Engineer: The surface our binder covers is a patch of strands and flanking loops on a YDG domain-containing protein from Orbiliaceae. The binder is a 63-residue minibinder, with two helices joined by a loop.

The target sequence is: MSDNRVTGLTVKYGREHEDGAVQCMNGGSADINHGQKGEYVFIHADRDPHGRGITDVRLLITDEDYGSGDLAKGAGGKYRYLICSEEISNGYITDVALYRGHLDSAPYGWKRAYHPDVSADINYGRGGDYLYFIYKGDLGPRQHR

The starting binder is: QTKEEEIKQLEETIEILEKILKKLKKNGDFFFGNGKSNNSLQWIFFQVLIAKRKLKKELKKLQ

How do they meet?

Analyst: The binder's loop runs along the target strand carrying Leu9 to Val11. Its second helix crosses the target's Arg58, Leu60 and Ile83 toward Pro116 and Asp117, while its first helix reaches the target's Glu64. All the structures and outcomes here are computed, and none has been checked by experiment.

Engineer: In what direction, if any, would Trp43Met move binding?

Analyst: Downward, in the prediction. The binder's Trp43, on the second helix, lies against the target's Arg58, Ser85 and Ile88. Methionine keeps only Ser85, and nearby hydrogen bonds to the target's Glu87 and Cys84 disappear. A thin, flexible chain probably cannot cover what the broad ring does.

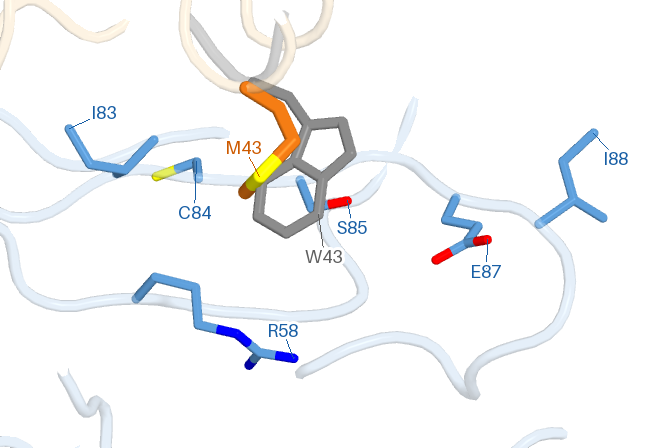
Trp43Met near the target's Arg58, Ser85 and Ile88, with the old side chain gray, the new one orange and target residues blue. Here and below, any dashes link polar atoms that lie close in one sampled model; only those that persist from model to model count as bonds in the text.

Engineer: What verdict would you give Trp43Ser+Phe46Tyr?

Analyst: Strongly unfavourable; predicted binding falls a long way. Ser43 hydrogen-bonds to the target's Ser85 but leaves Arg58 and Ile88. One turn along, Tyr46 bonds to the backbone of the target's Leu59 but loses Pro116. The new polar contacts apparently cannot replace the lost packing, though either substitution could be responsible.

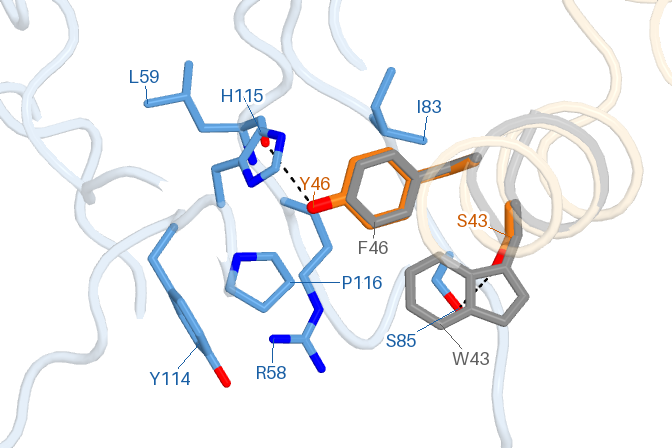
Trp43Ser+Phe46Tyr with the target's Arg58, Leu59, Ser85 and Pro116.

Engineer: Would the Phe45Tyr+Leu49Phe mutant be a stronger or a weaker candidate?

Analyst: Much weaker, the predictions say. Both original side chains reach from the second helix to the target's Tyr66. Tyr45 adds a hydrogen bond there, but Phe49 retains only the target's Leu60. The binder's Phe32 also loses the target's Leu60, Tyr66 and Ile83, so the added bulk may be crowding it out.

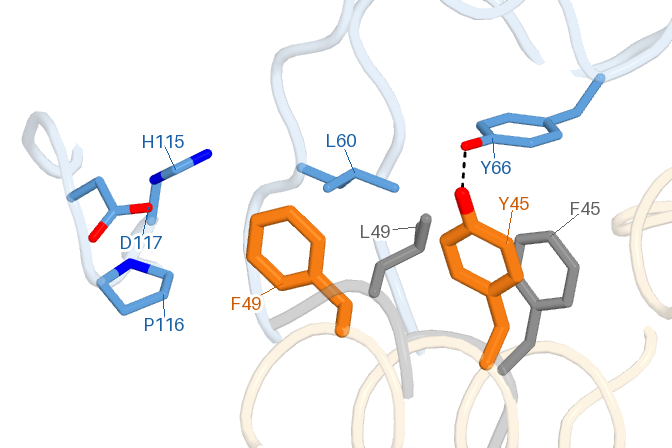
Phe45Tyr+Leu49Phe beside the target's Leu60 and Tyr66.

Engineer: Which way would Ile50Ala move binding?

Analyst: Downward, as modelled. The binder's Ile50 rests on the target's Pro116, and alanine seems too short to hold that nonpolar contact. The binder's Arg53 and Lys57 gain polar links to the target's His115 and Asp117, respectively, without making up the loss. The starting design remains the current lead.

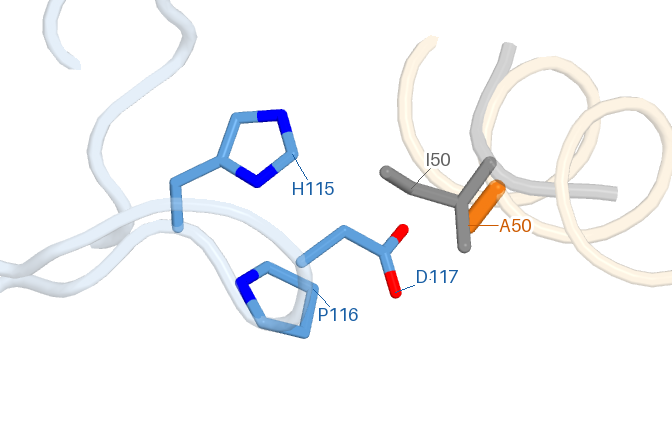
Ile50Ala facing the target's His115, Pro116 and Asp117.

Engineer: What is your verdict on Lys25Arg+Asn39Lys?

Analyst: Favourable; predicted binding goes up. On the first helix, Arg25 keeps the salt bridge to the target's Glu64 and adds contacts with Tyr66 and the Asp65 backbone. Early in the second helix, Lys39 keeps the hydrogen bond to the target's Thr7 backbone. It gives up asparagine's bond to the target's Glu86 but lies along Ile54, Cys84 and Glu86. Longer reach may help at either site, and I cannot divide the credit. This mutant becomes the current lead.

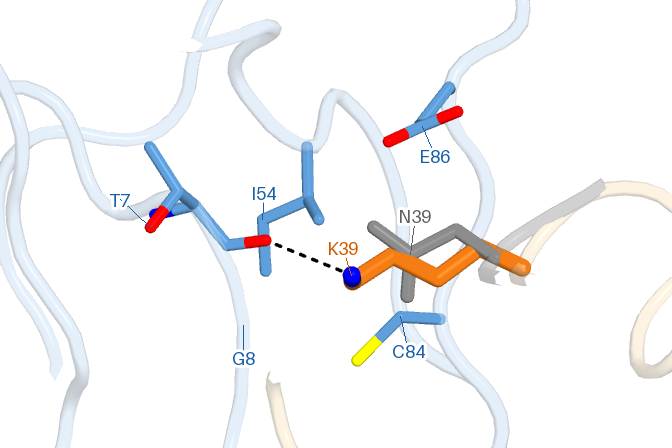
Asn39Lys among the target's Thr7, Ile54, Cys84 and Glu86.

Engineer: Would Phe32Ala+Leu49Phe make a stronger or a weaker candidate?

Analyst: Far weaker, by the prediction. From the binder's loop, Phe32 nestles among the target's Leu60, Tyr66, Tyr81 and Ile83. Alanine leaves that hydrophobic cluster, and the binder's Gly33 and Gly35 lose their hydrogen bonds to the target strand. Phe49, meanwhile, trades the target's Tyr66 for Thr62. The loop appears to slip, though both substitutions may contribute.

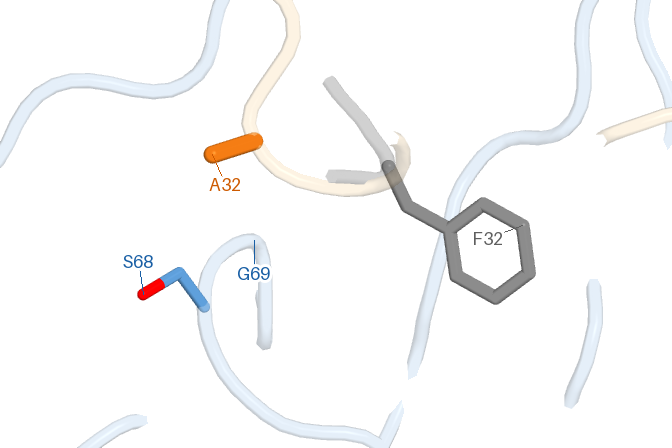
Phe32Ala near the target's Ser68 and Gly69, with the old binder laid onto the new pose.

Engineer: In what direction would Lys54Arg take binding?

Analyst: Upward, according to the model. Late in the second helix, the binder's Lys54 only grazes the target's Asp117. Arginine settles against it and forms a salt bridge, plausibly because its broad charged tip pairs well with a carboxylate. The binder's Ile50 also gains the target's His115, while its Arg53 eases away from Asp117. The current lead now carries Lys25Arg+Asn39Lys+Lys54Arg.

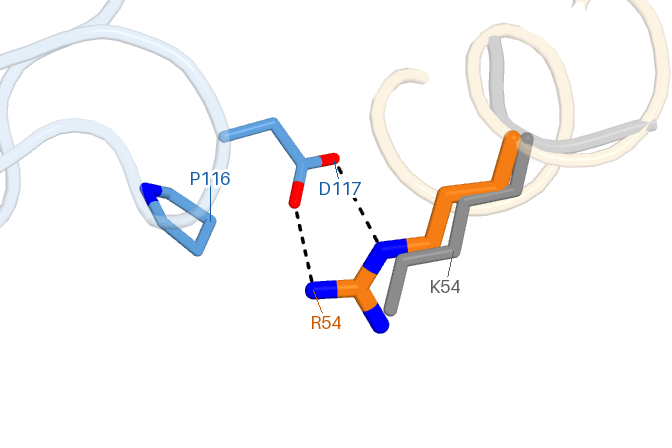
Lys54Arg beside the target's Pro116 and Asp117.

Engineer: How would you judge Arg25Lys+Arg53Leu?

Analyst: Unfavourable; computed binding goes down. Back as lysine, binder position 25 loses the salt bridge to the target's Glu64 and only brushes Tyr66. Leu53 gives up arginine's faint contacts around the target's Asp117. Weaker pairing with these acidic loops is a plausible cause, but neither substitution is isolated.

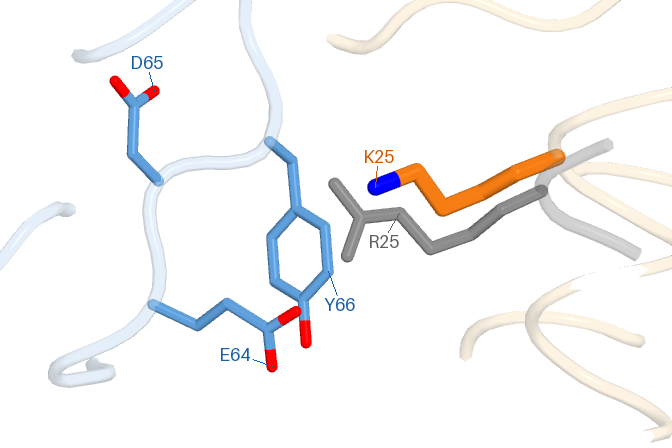
Arg25Lys with the target's Glu64, Asp65 and Tyr66.

Engineer: Is Phe32Gln+Phe45Met a stronger or a weaker candidate?

Analyst: Weaker, the model suggests. Met45 still meets the target's Tyr66, but polar Gln32 leaves the hydrophobic cluster and just skims the target's Ser68 and Gly69. The binder's Phe31 moves onto the target's Tyr81 and Ile83, while its Gly35 loses the bond to Leu9. The contacts point toward position 32, though Met45 may share the cost.

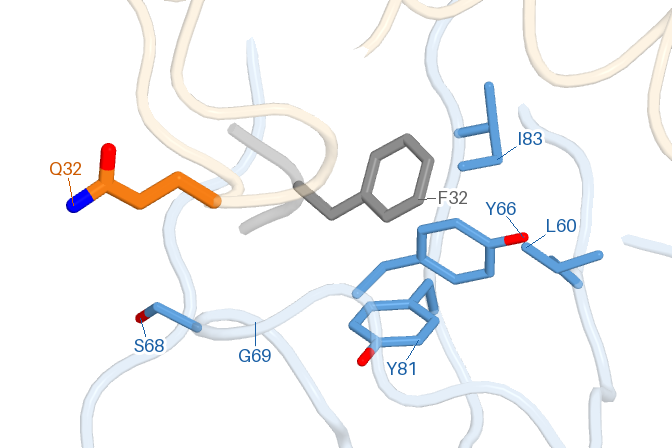
Phe32Gln near the target's Tyr66, Ser68, Gly69 and Tyr81.

Engineer: Where would Trp43Met move binding in the current lead?

Analyst: Downward, as predicted for the starting design too. Here the binder's Trp43 spans the target's Arg58, Ile83, Ser85 and Glu87, and methionine reaches only Ile83 and Ser85. Both times Arg58 is lost, which suggests that laying a flat ring against that arginine is useful.

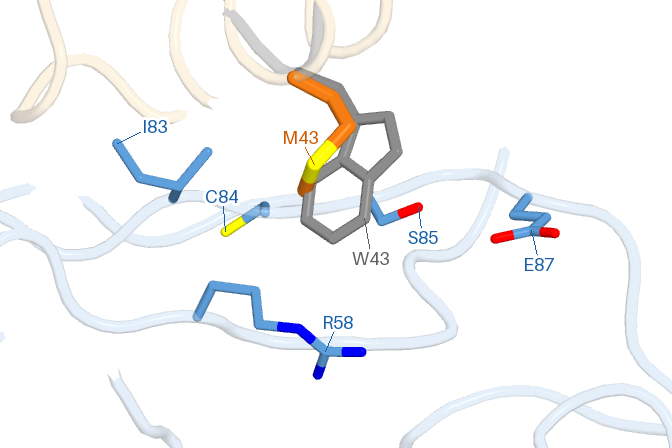
Trp43Met with the target's Arg58, Ile83, Ser85 and Glu87.

Engineer: What verdict does Arg25Trp+Phe32Leu get?

Analyst: Very unfavourable; predicted binding drops sharply. The model cannot place this binder reliably, so there are no new contacts to interpret. The pair removes the charge facing the target's Glu64 and the ring among its Leu60, Tyr66, Tyr81 and Ile83, and either loss could matter.

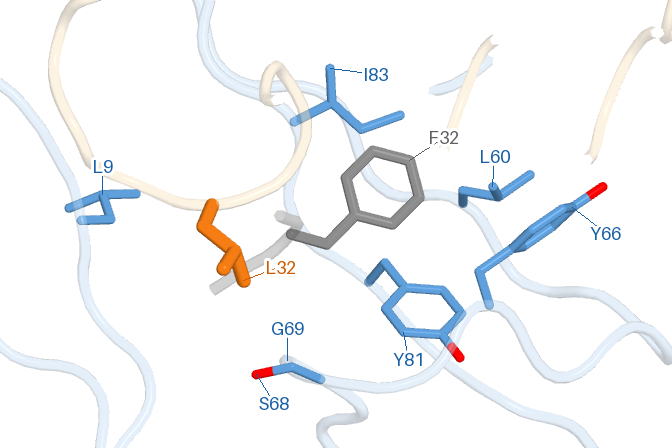
Phe32Leu with the target's Leu60, Tyr66, Tyr81 and Ile83.

Engineer: Would Gly33Asp give a stronger or a weaker candidate?

Analyst: Weaker, on the predictions. The binder's Gly33 pairs backbone to backbone with the target's Val11. Aspartate loses that bond, and the loop's bonds to the target's Leu9 and Ser68 go too. Glycine, with no side chain, probably allows a close approach or a bend that aspartate resists.

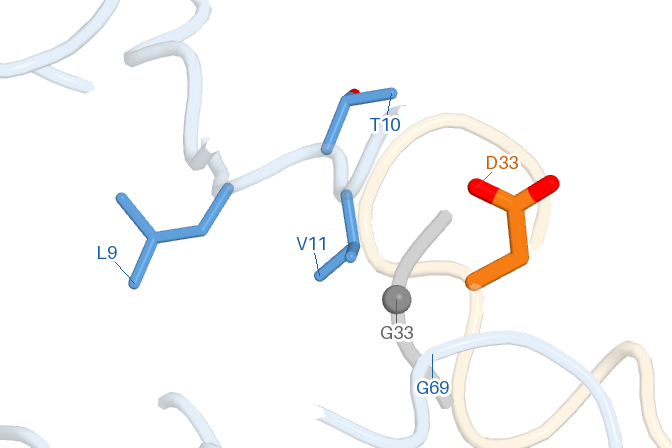
Gly33Asp by the target's Leu9, Thr10 and Val11.

Engineer: Which direction does binding take with Phe32Ser?

Analyst: Downward, as computed. The binder's Ser32 keeps the backbone hydrogen bond to the target's Ser68 but none of the ring's hydrophobic contacts. Its neighbour Phe31 fills in against the target's Tyr66, Tyr81 and Ile83, apparently only in part. As a lone substitution, this ties the loss to position 32 itself.

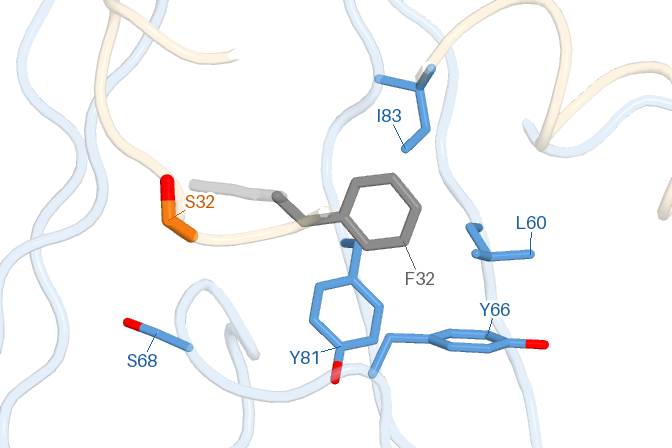
Phe32Ser among the target's Leu60, Tyr66, Ser68, Tyr81 and Ile83.

Engineer: And your verdict on Trp43Lys+Phe46Val?

Analyst: Heavily unfavourable; expected binding falls steeply. No dependable arrangement of the complex emerges, so I can only reason from the old contacts. Both binder rings lie against the target's Arg58 and Ile83, and Phe46 also reaches Leu60 and Pro116. Valine would cover less, and lysine might be repelled by Arg58.

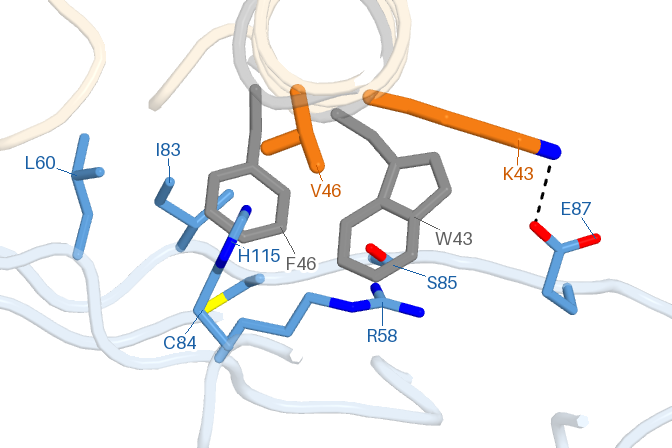
Trp43Lys+Phe46Val with the target's Arg58, Leu60, Ile83 and Ser85.

Engineer: Would the Asn34Asp mutant be stronger or weaker?

Analyst: Neither; it is predicted to be about equivalent. This binder loop residue has only glancing contact with the target's Leu9 and Thr10, before and after. A side chain so lightly engaged can apparently take a negative charge. The current lead keeps asparagine.

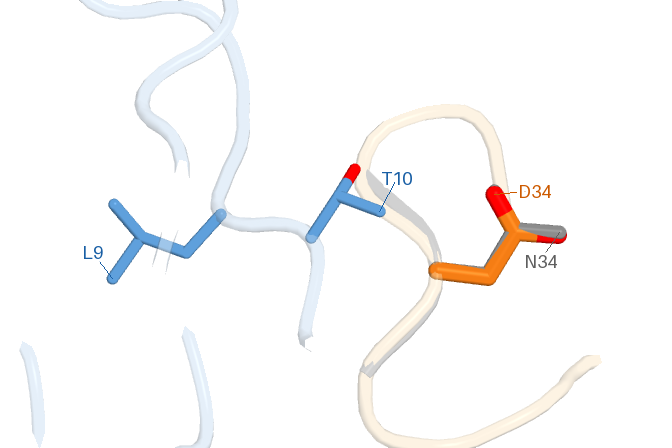
Asn34Asp next to the target's Leu9 and Thr10.

Engineer: In what direction, if any, would Ile50Val move binding?

Analyst: No real direction; predicted binding stays put. The binder's Val50 lets go of the target's His115 but still sits on Pro116. Since alanine lost Pro116 and fared worse, covering the proline seems to be what counts. The current lead retains isoleucine.

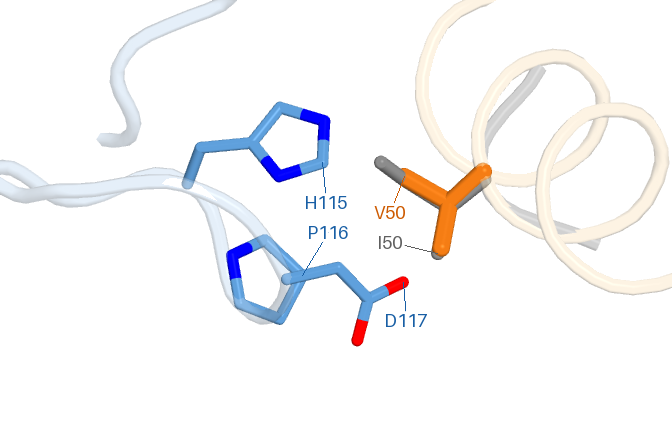
Ile50Val against the target's His115 and Pro116.

Engineer: What verdict would you give Arg54Ile?

Analyst: Unfavourable; modelled binding declines. Isoleucine cannot form the salt bridge that the binder's Arg54 makes with the target's Asp117, and it finds no lasting partner. The binder's Lys57 pairs with Asp117 instead, without restoring the loss. Alongside the lysine comparison, this suggests that both charge and arginine's shape matter.

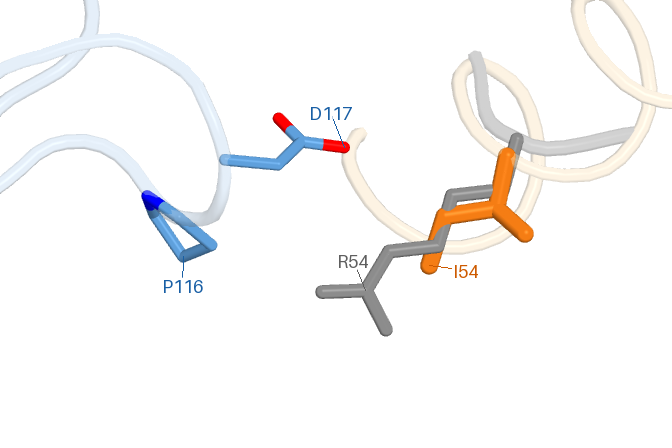
Arg54Ile near the target's Pro116 and Asp117.

Engineer: Would Trp43Leu be a stronger or a weaker candidate?

Analyst: Weaker, in the prediction. The binder's Leu43 touches only the target's Glu87, giving up Arg58, Ile83 and Ser85, and the binder's Phe32 loses its backbone bond to the target's Ser68. As with methionine, being hydrophobic seems insufficient without tryptophan's breadth.

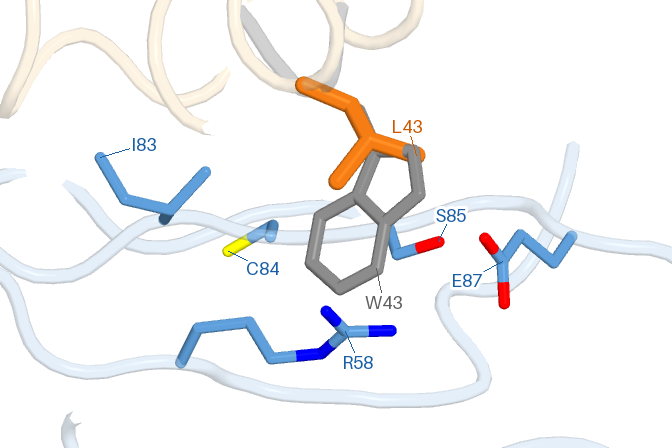
Trp43Leu with the target's Arg58, Ile83, Ser85 and Glu87.

Engineer: Which design comes out best overall?

Analyst: The one carrying Lys25Arg+Asn39Lys+Lys54Arg. It is predicted to bind far better than the start, and its modelled interface is a confident one.

Its sequence is: QTKEEEIKQLEETIEILEKILKKLRKNGDFFFGNGKSNKSLQWIFFQVLIAKRRLKKELKKLQ

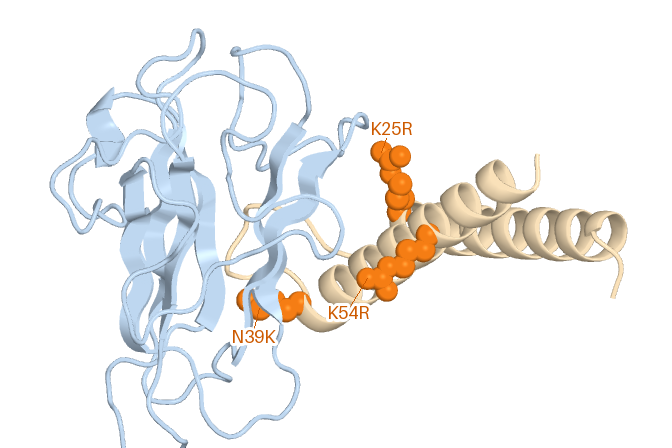
The whole final complex, with the target pale blue, the binder pale orange and the side chains that differ from the start as orange spheres.

Engineer: So what does this target want from a binder?

Analyst: The predictions favour an aromatic centre with positive charges around it. The binder's Phe32 fills the cluster of the target's Leu60, Tyr66, Tyr81 and Ile83, and its Trp43 spreads from the target's Arg58 to Glu87. Binder residues Phe45, Phe46 and Leu49 complete that centre, though they were changed only in pairs. Glycine suits binder position 33, where the loop pairs with the target strand, and position 50 needs enough nonpolar bulk to reach the target's Pro116, whether isoleucine or valine.

At the edges, they favour the binder's Arg54 against the target's Asp117 and, as a pair, its Arg25 by the target's Glu64 and its Lys39 by the target's Glu86. Binder position 34 accepts asparagine or aspartate. They argue against shrinking the rings at 32 and 43, adding bulk at 45 and 49 together, putting aspartate at 33, or removing the charge at 54.